# Designing an antibody against a Variovorax monooxygenase

The target is an antibiotic biosynthesis monooxygenase from an unclassified Variovorax, possibly just one domain of the protein. The site is mostly helical and mixes charged and hydrophobic side chains.

Target sequence: MKKVLRAWTFWIRSHLKEECGAYLDQFVLPELRRQPGNLRAAPLFRDLTDGTTQVVVASIWESMEHIRAYDGGSSAGPTLDPAIRAKILDRDTMVRHYVLDSIDDPALAMLAADELNAGSTGSTNA

The binder is an antibody Fv, with heavy and light chains each numbered sequentially.

Starting design: VH: QVQLVQSGAEVKKPGASVKVSCKASGYTSTRGVSHWVRQAPGQGLEWMGRIGLRSGETKYAPRLQDRVTMTRDTSTSTVYMELSSLRSEDTAVYYCASLIFGLDYWGQGTTVTVSS VL: DVVMTQSPLSLPVTLGQPASISCKSSQSIDLSDGDNELNWFQQRPGQSPRRLIYQTSNRDPGVPDRFSGSGSGTDFTLKISRVEAEDVGVYYCLQEGPDWWLFGQGTRLEIK

Predicted structure:
Amino acid sequence: MKKVLRAWTFWIRSHLKEECGAYLDQFVLPELRRQPGNLRAAPLFRDLTDGTTQVVVASIWESMEHIRAYDGGSSAGPTLDPAIRAKILDRDTMVRHYVLDSIDDPALAMLAADELNAGSTGSTNA
Amino acid sequence: QVQLVQSGAEVKKPGASVKVSCKASGYTSTRGVSHWVRQAPGQGLEWMGRIGLRSGETKYAPRLQDRVTMTRDTSTSTVYMELSSLRSEDTAVYYCASLIFGLDYWGQGTTVTVSS
Amino acid sequence: DVVMTQSPLSLPVTLGQPASISCKSSQSIDLSDGDNELNWFQQRPGQSPRRLIYQTSNRDPGVPDRFSGSGSGTDFTLKISRVEAEDVGVYYCLQEGPDWWLFGQGTRLEIK
């Protein structure tokens, strides 16, 4: 089974980046990390020139089957509490899946490492 | 669940300093921002400043910036607010607070009494 | 500097009647997209503040429908459609800046 990157993307005002990271660290990423087949989970941040920041909730999984066991095969984005949604400028309504065909790419190798650097700009435009 | 638990009440004399702690129970992140707000008896809420937990970076209310110092200990998920050169006007309840990406958390408050 | 001014500072209300609290900023607090970070807090006697409304008009979970917020620019309003005994307390508007907070002076709501 090939490993899979599961990505959900949204946008925030850049000054909220620390609060957003704290929320993800506290309430979102631990839940992903506890799931059978989850290998990694990390937030990725890309500051844009207009004072907004793209956020990707990235997780790497053993297989697509493990992802389906977690989210029931739904590609819909997560349901958010209204207070959290109010902080989000825009979002992908769908979770995206990317098969990891090669780990020769240095950016992908870093995502597969035991310790991901929080606060890095997003992966190579995933 | 995340709870903000503050240190106990303090009685101080004018000219002394006070250091109030705020521990985030059930909190594992190294990121975030903690705010401090005080309330004198019968008065409104006054923002004192904030500290970034990961960076240690602070911003203070201009009226207090010469007397307030905020620090943190990421290993214990605890932030500290120290107010020096205390005056009777500093008698207040001191709160730590965090809006973790739209989630509202407040400590129980710490009463500081400054009297001669 | 931006200043948040509430009126009235004291609001005696007959039980079951509506209440309205004004918060005015000295400068517009609208963001580039027309939204803003204007919040309303309730502080019951002897308790820590609790948020009721975020971004002008959105109720926090568990906040009754009788609370509503509105406004833009410099003028914001919290309304309680039918005041209940449990609503006694002090209400604050809060402008949430990028790295600072600004509170209004508070409005004490009492049952007369």

Every structure here is modeled, and every effect on binding is a prediction rather than a measurement. Each trial alters the working design, the best so far, and is compared with it.

## Trial 1

Q: What happens with heavy Y27L and light P98V together?

A: The variant scores below the working design. Heavy Tyr27 in CDR-H1 originally rests against target Gln26, and light Pro98 in CDR-L3 against target His15. The variant cannot be placed reliably, so its contacts are unknown, and neither substitution can be singled out.

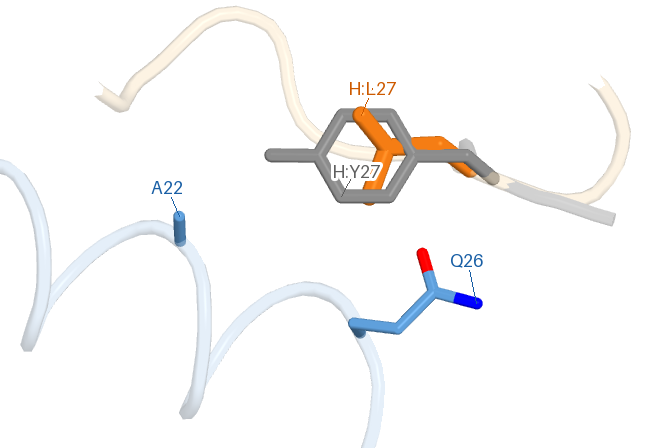
Heavy Y27L near target Ala22 and Gln26, with the old side chain gray, the new one orange and target residues blue. Throughout, dashed lines are the polar contacts of just the one model drawn; only those that persist from model to model count as bonds in the text.

## Trial 2

Q: What does heavy V33L do in CDR-H1?

A: Predicted affinity stays about the same, and the substitution is not kept. The longer leucine packs against target Glu18, which valine only grazes, and the heavy Gly32 backbone gains a hydrogen bond to that glutamate. However, heavy Phe101 loses contact with target Ile88, so the changes may cancel.

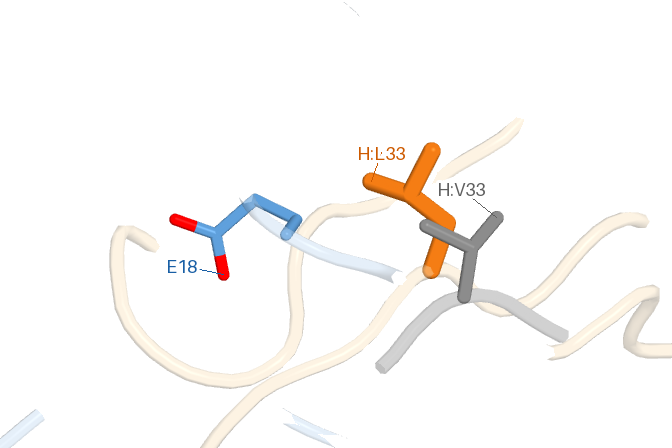
Heavy V33L beside target Glu18.

## Trial 3

Q: How do heavy G102P and light D35I fare?

A: The pair ranks worse. Heavy Gly102 in CDR-H3 originally brushes target Ala83 and Lys87, and light Asp35 in CDR-L1 brushes target Arg13. Proline restricts the backbone, while isoleucine removes a negative charge near an arginine. Either could matter, but the variant's placement is too uncertain to tell.

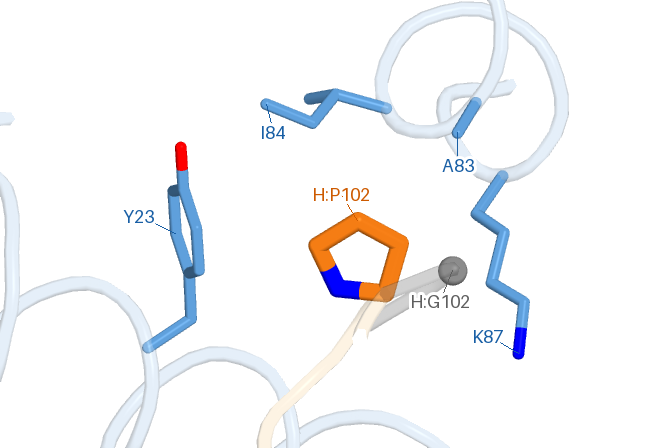
Heavy G102P with target Tyr23, Ala83, Ile84 and Lys87.

## Trial 4

Q: What follows from light G34D in CDR-L1?

A: This substitution is expected to enhance affinity and joins the working design. Glycine has no lasting target contact, whereas aspartate lies against target Leu89. Light Asp35 gains a hydrogen bond to target His15, while light Asp33 loses its salt bridge to target Arg13. The benefit may come from the loop settling differently.

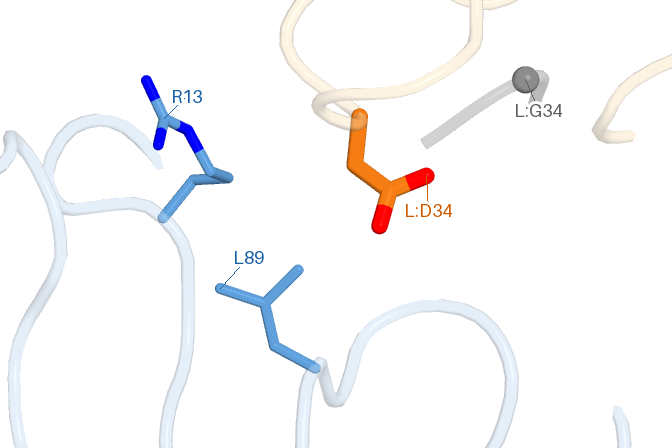
Light G34D with target Arg13 and Leu89, the old binder overlaid on the new pose.

## Trial 5

Q: What is the effect of heavy S29F with heavy R31L?

A: Predicted affinity decreases sharply, and no dependable pose emerges. In the working design, both CDR-H1 residues engage target Asp25, serine by a hydrogen bond and arginine by a salt bridge. Heavy Arg31 also lies against target Gly21, Ala22 and Phe45 and hydrogen-bonds to the target Asp114 backbone. Hydrophobic side chains cannot supply these polar bonds, a plausible cause, though the two effects are not separated.

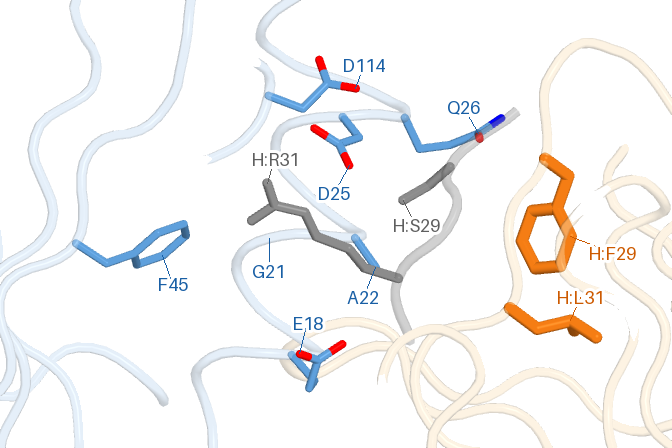
Heavy R31L and S29F, overlaid on the earlier pose, with target Glu18, Gly21, Ala22, Asp25, Gln26, Phe45 and Asp114.

## Trial 6

Q: How does heavy G52L in CDR-H2 compare?

A: It scores above the working design and is carried forward. Neither glycine nor leucine touches the target consistently at this stage, so the contacts do not explain the gain. Leucine might steady the loop.

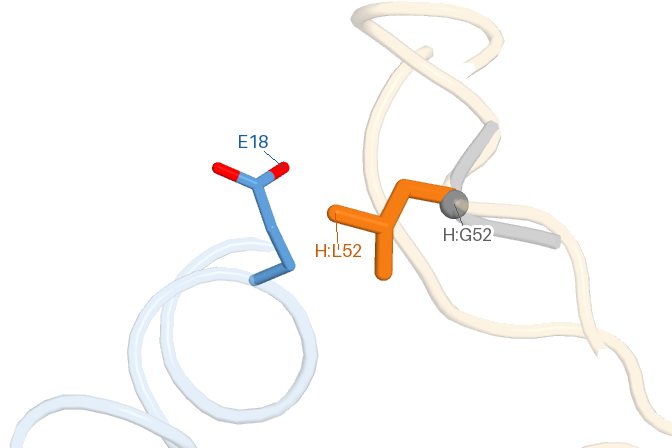
Heavy G52L near target Glu18.

## Trial 7

Q: What does heavy F101Y do in CDR-H3?

A: It is predicted to destabilize the complex greatly. Heavy Phe101 nestles among target Ile12, Leu16, Glu19, Cys20, Tyr23, Ile84, Lys87 and Ile88. Tyrosine gains a hydrogen bond to the target Lys87 backbone but loses Ile12, Ile88 and the backbone hydrogen bond to Glu19. Heavy Leu103 also leaves target Tyr23, and light Gln55 loses its bond to the target Ala86 backbone. This largely hydrophobic pocket seems to accommodate the added hydroxyl poorly.

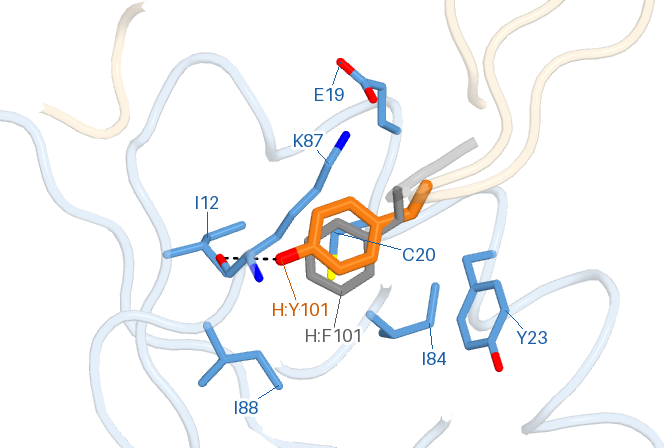
Heavy F101Y among target Ile12, Glu19, Cys20, Tyr23, Ile84, Lys87 and Ile88.

## Trial 8

Q: And heavy G102V, next along the loop?

A: The ranking is essentially unchanged, so glycine stays. Valine packs against target Tyr23, Ala83, Ile84 and Lys87, where glycine makes only glancing contact. Meanwhile, heavy Phe101 loses target Ile88 and its backbone hydrogen bond to target Glu19. The added packing appears to come at the neighbor's expense.

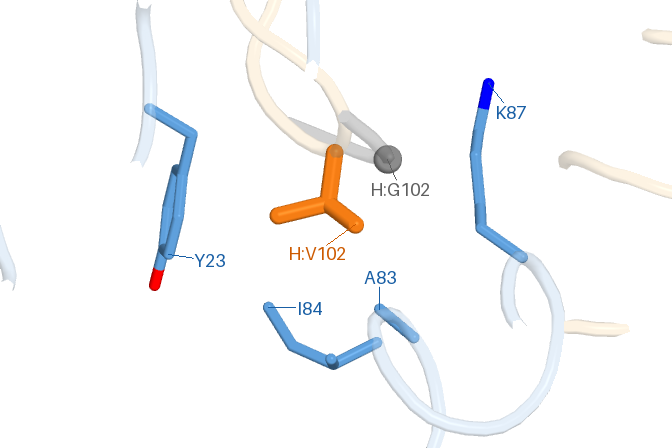
Heavy G102V with target Tyr23, Ala83, Ile84 and Lys87.

## Trial 9

Q: What comes of heavy G32K in CDR-H1?

A: It is expected to reduce affinity. Like glycine, lysine only skims target Glu18 and Ala22, and it forms no salt bridge. The contacts leave the decline unexplained, though the loop may prefer glycine's backbone freedom.

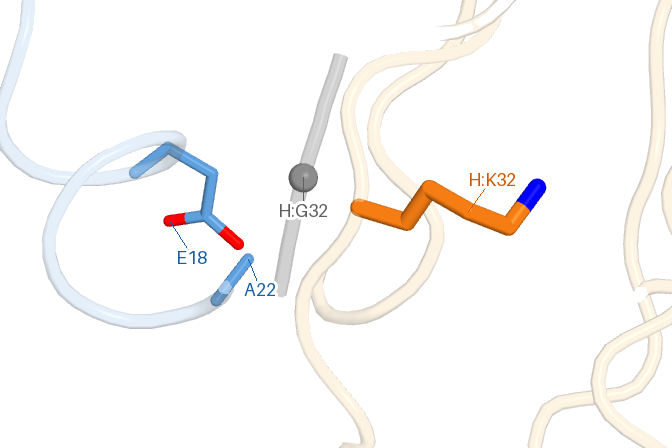
Heavy G32K near target Glu18 and Ala22.

## Trial 10

Q: How do heavy T30S and heavy Y105T perform together?

A: They score far below the working design. Faint contacts vanish between heavy Thr30 in CDR-H1 and target Asp25, and between heavy Tyr105 in CDR-H3 and target Phe27. Elsewhere, heavy Thr28 loses a hydrogen bond to target Gln26, heavy Phe101 loses its bond to target Glu19, and light Asp35 stops packing on target His15. One or both original residues may support the surrounding loops.

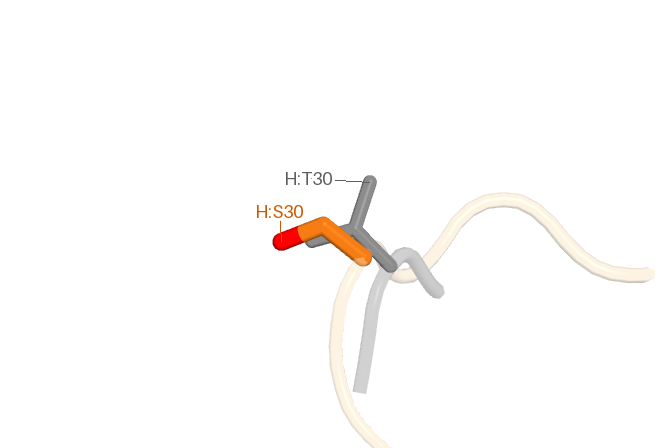
Heavy T30S, with no target residue close enough to draw.

## Trial 11

Q: What does heavy Y27T do?

A: The design ranks worse. Threonine replaces the ring's packing on target Gln26 with a hydrogen bond, but heavy Thr28 loses both its backbone and side-chain bonds to that glutamine. The tyrosine may help hold CDR-H1 in shape.

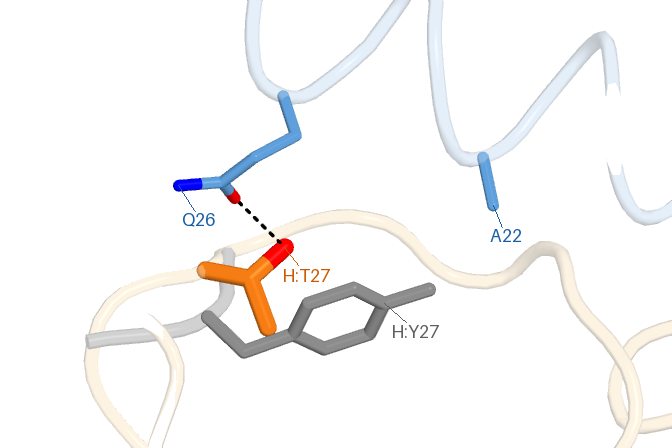
Heavy Y27T with target Ala22 and Gln26.

## Trial 12

Q: What happens with light P98L?

A: Predicted affinity decreases steeply. Leucine lies against target His15 just as proline does, so the contacts offer no explanation. Proline's constrained backbone may be what CDR-L3 needs.

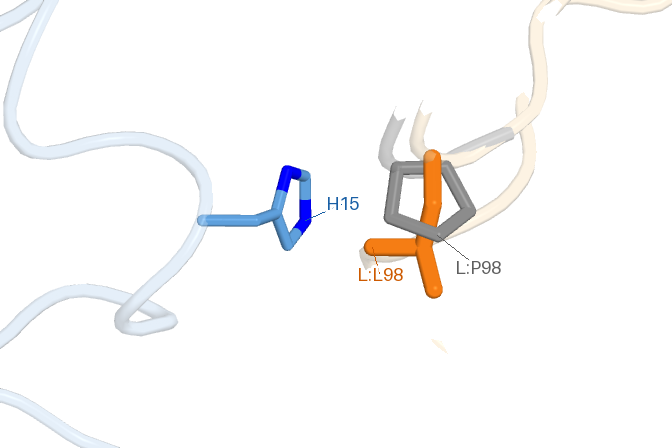
Light P98L beside target His15.

## Trial 13

Q: How does heavy S29F fare alongside heavy V33L?

A: The combination is predicted to destabilize the complex. Phenylalanine gives up serine's packing and hydrogen bond with target Asp25, while leucine retains valine's contact with target Glu19. Heavy Thr28 also loses a hydrogen bond to target Gln26, and light Asp35 its packing on target His15. Since V33L alone is neutral on the starting design, S29F is the likelier cause, though it is not tested alone.

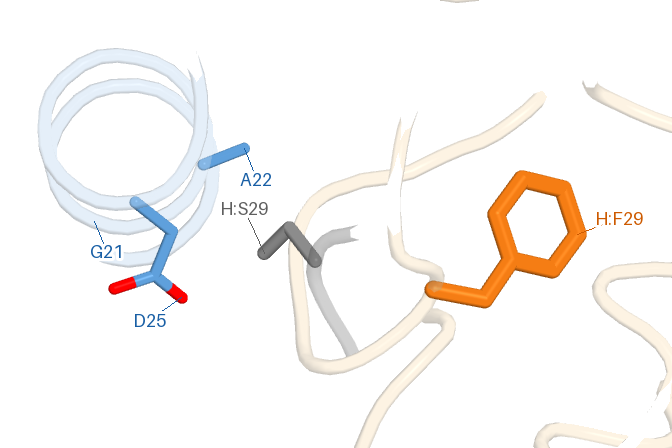
Heavy S29F with target Gly21, Ala22 and Asp25.

## Trial 14

Q: What about heavy T28F with heavy S34F, both in CDR-H1?

A: Predicted affinity increases, and both enter the working design. Heavy Phe28 keeps the backbone hydrogen bond to target Gln26 and trades threonine's side-chain bond for packing, which heavy Tyr27 relinquishes. Heavy Ser29 gains contact with target Ala22. Heavy position 34 has no stable target contact before or after. The ring may suit the glutamine's flat amide, but either substitution could supply the gain.

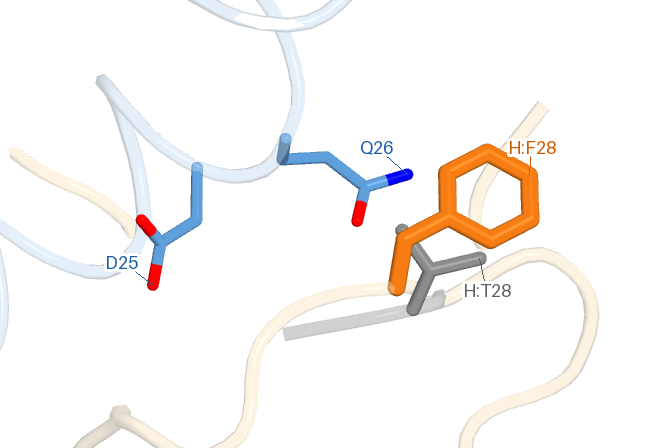
Heavy T28F with target Asp25 and Gln26.

## Trial 15

Q: How does light P98T compare?

A: It scores below the working design, although threonine still touches target His15. Polar threonine and hydrophobic leucine both keep that contact and both fall short, which suggests that proline contributes loop shape.

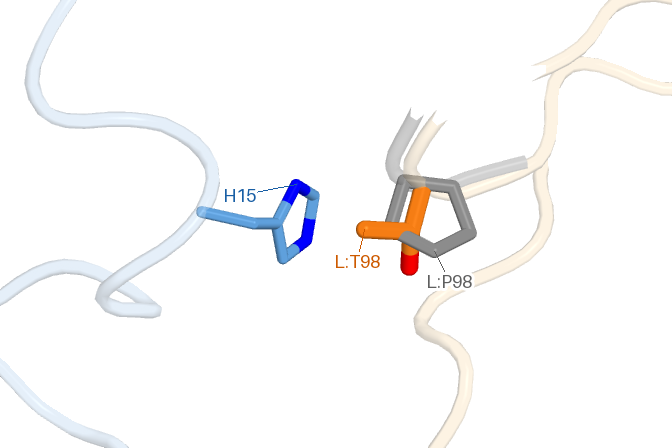
Light P98T beside target His15.

## Trial 16

Q: What is the effect of heavy D104I in CDR-H3?

A: It is predicted to stabilize the complex and is kept. Neither aspartate nor isoleucine contacts the target consistently, so the reason is unclear. Removing the charge might help the loop pack within the antibody.

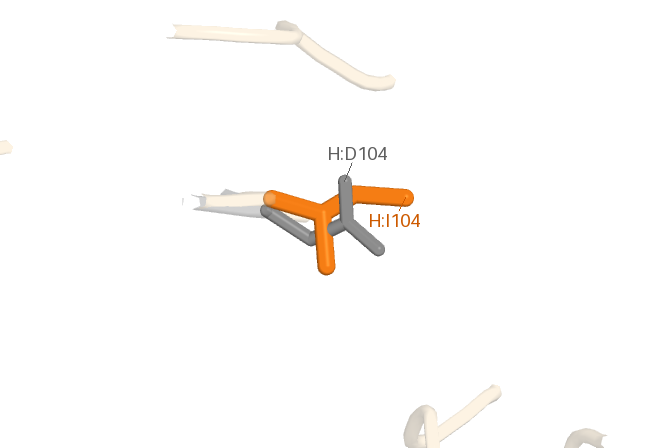
Heavy D104I, with no target residue close enough to draw.

## Trial 17

Q: What follows from heavy F101G with light Y54D?

A: The pair ranks far worse. Glycine keeps the backbone hydrogen bond to target Glu19 but vacates the hydrophobic pocket. In the light framework, Tyr54 packs against target Ala83 and Ala86 and hydrogen-bonds to the Ala83 backbone; aspartate exchanges this for a salt bridge to target Lys87. Light Glu96 loses its own bridge to that lysine, and heavy Val33 leaves target Glu19. Losing the aromatic packing probably hurts, though each substitution's share is unknown.

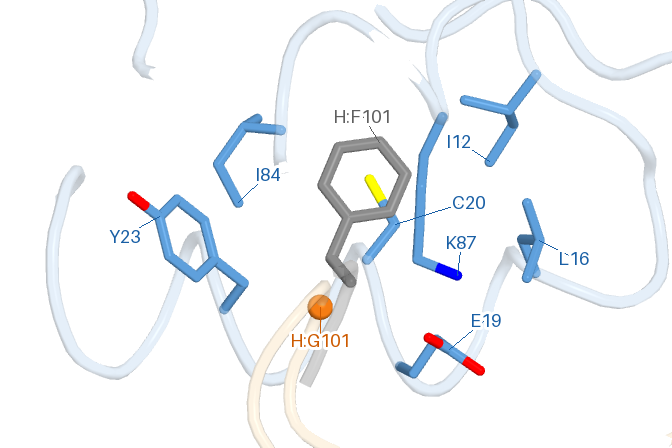
Heavy F101G among target Ile12, Leu16, Glu19, Cys20, Tyr23, Ile84 and Lys87.

## The resulting design

The best design comes from trial 16 and carries light G34D with heavy T28F, S34F, G52L and D104I. It ranks far better than the start, with a confidently modeled interface.

Final design: VH: QVQLVQSGAEVKKPGASVKVSCKASGYFSTRGVFHWVRQAPGQGLEWMGRILLRSGETKYAPRLQDRVTMTRDTSTSTVYMELSSLRSEDTAVYYCASLIFGLIYWGQGTTVTVSS VL: DVVMTQSPLSLPVTLGQPASISCKSSQSIDLSDDDNELNWFQQRPGQSPRRLIYQTSNRDPGVPDRFSGSGSGTDFTLKISRVEAEDVGVYYCLQEGPDWWLFGQGTRLEIK

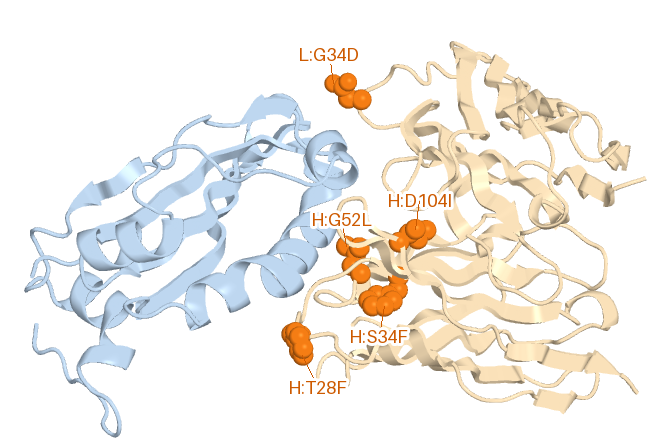
The final complex, with the target pale blue, the binder pale orange and side chains that differ from the start as orange spheres.

## What this target wants

The predictions favor phenylalanine at heavy 101, filling the pocket that includes target Phe10, Ile12, Leu16, Tyr23, Ile84 and Ile88. Hydrophobic heavy Ile100 and Leu103 flank it against target Tyr23.

Around this core, they favor heavy Ser29 and Arg31 as polar partners for target Asp25, and backbone hydrogen bonds from heavy Gly26 and Phe28 to target Gln26. Acidic light residues meet the target's basic ones: Asp34 and Asp35 at Arg13, and Glu37 and Glu96 at Lys87. Light Tyr54 covers target Ala83 and Ala86, and light Pro98 meets target His15.

Hydrophobic residues are also favored at heavy 52, where leucine finally rests against target Glu18, and at heavy 104, away from direct contact. Heavy Phe28 and Phe34 are supported only as a pair.

The models argue against a hydroxyl on the heavy 101 ring, replacing light Pro98, threonine at heavy 27, lysine at heavy 32, and stripping target Asp25 of its polar partners. A new contact offers little predicted benefit when it displaces existing ones.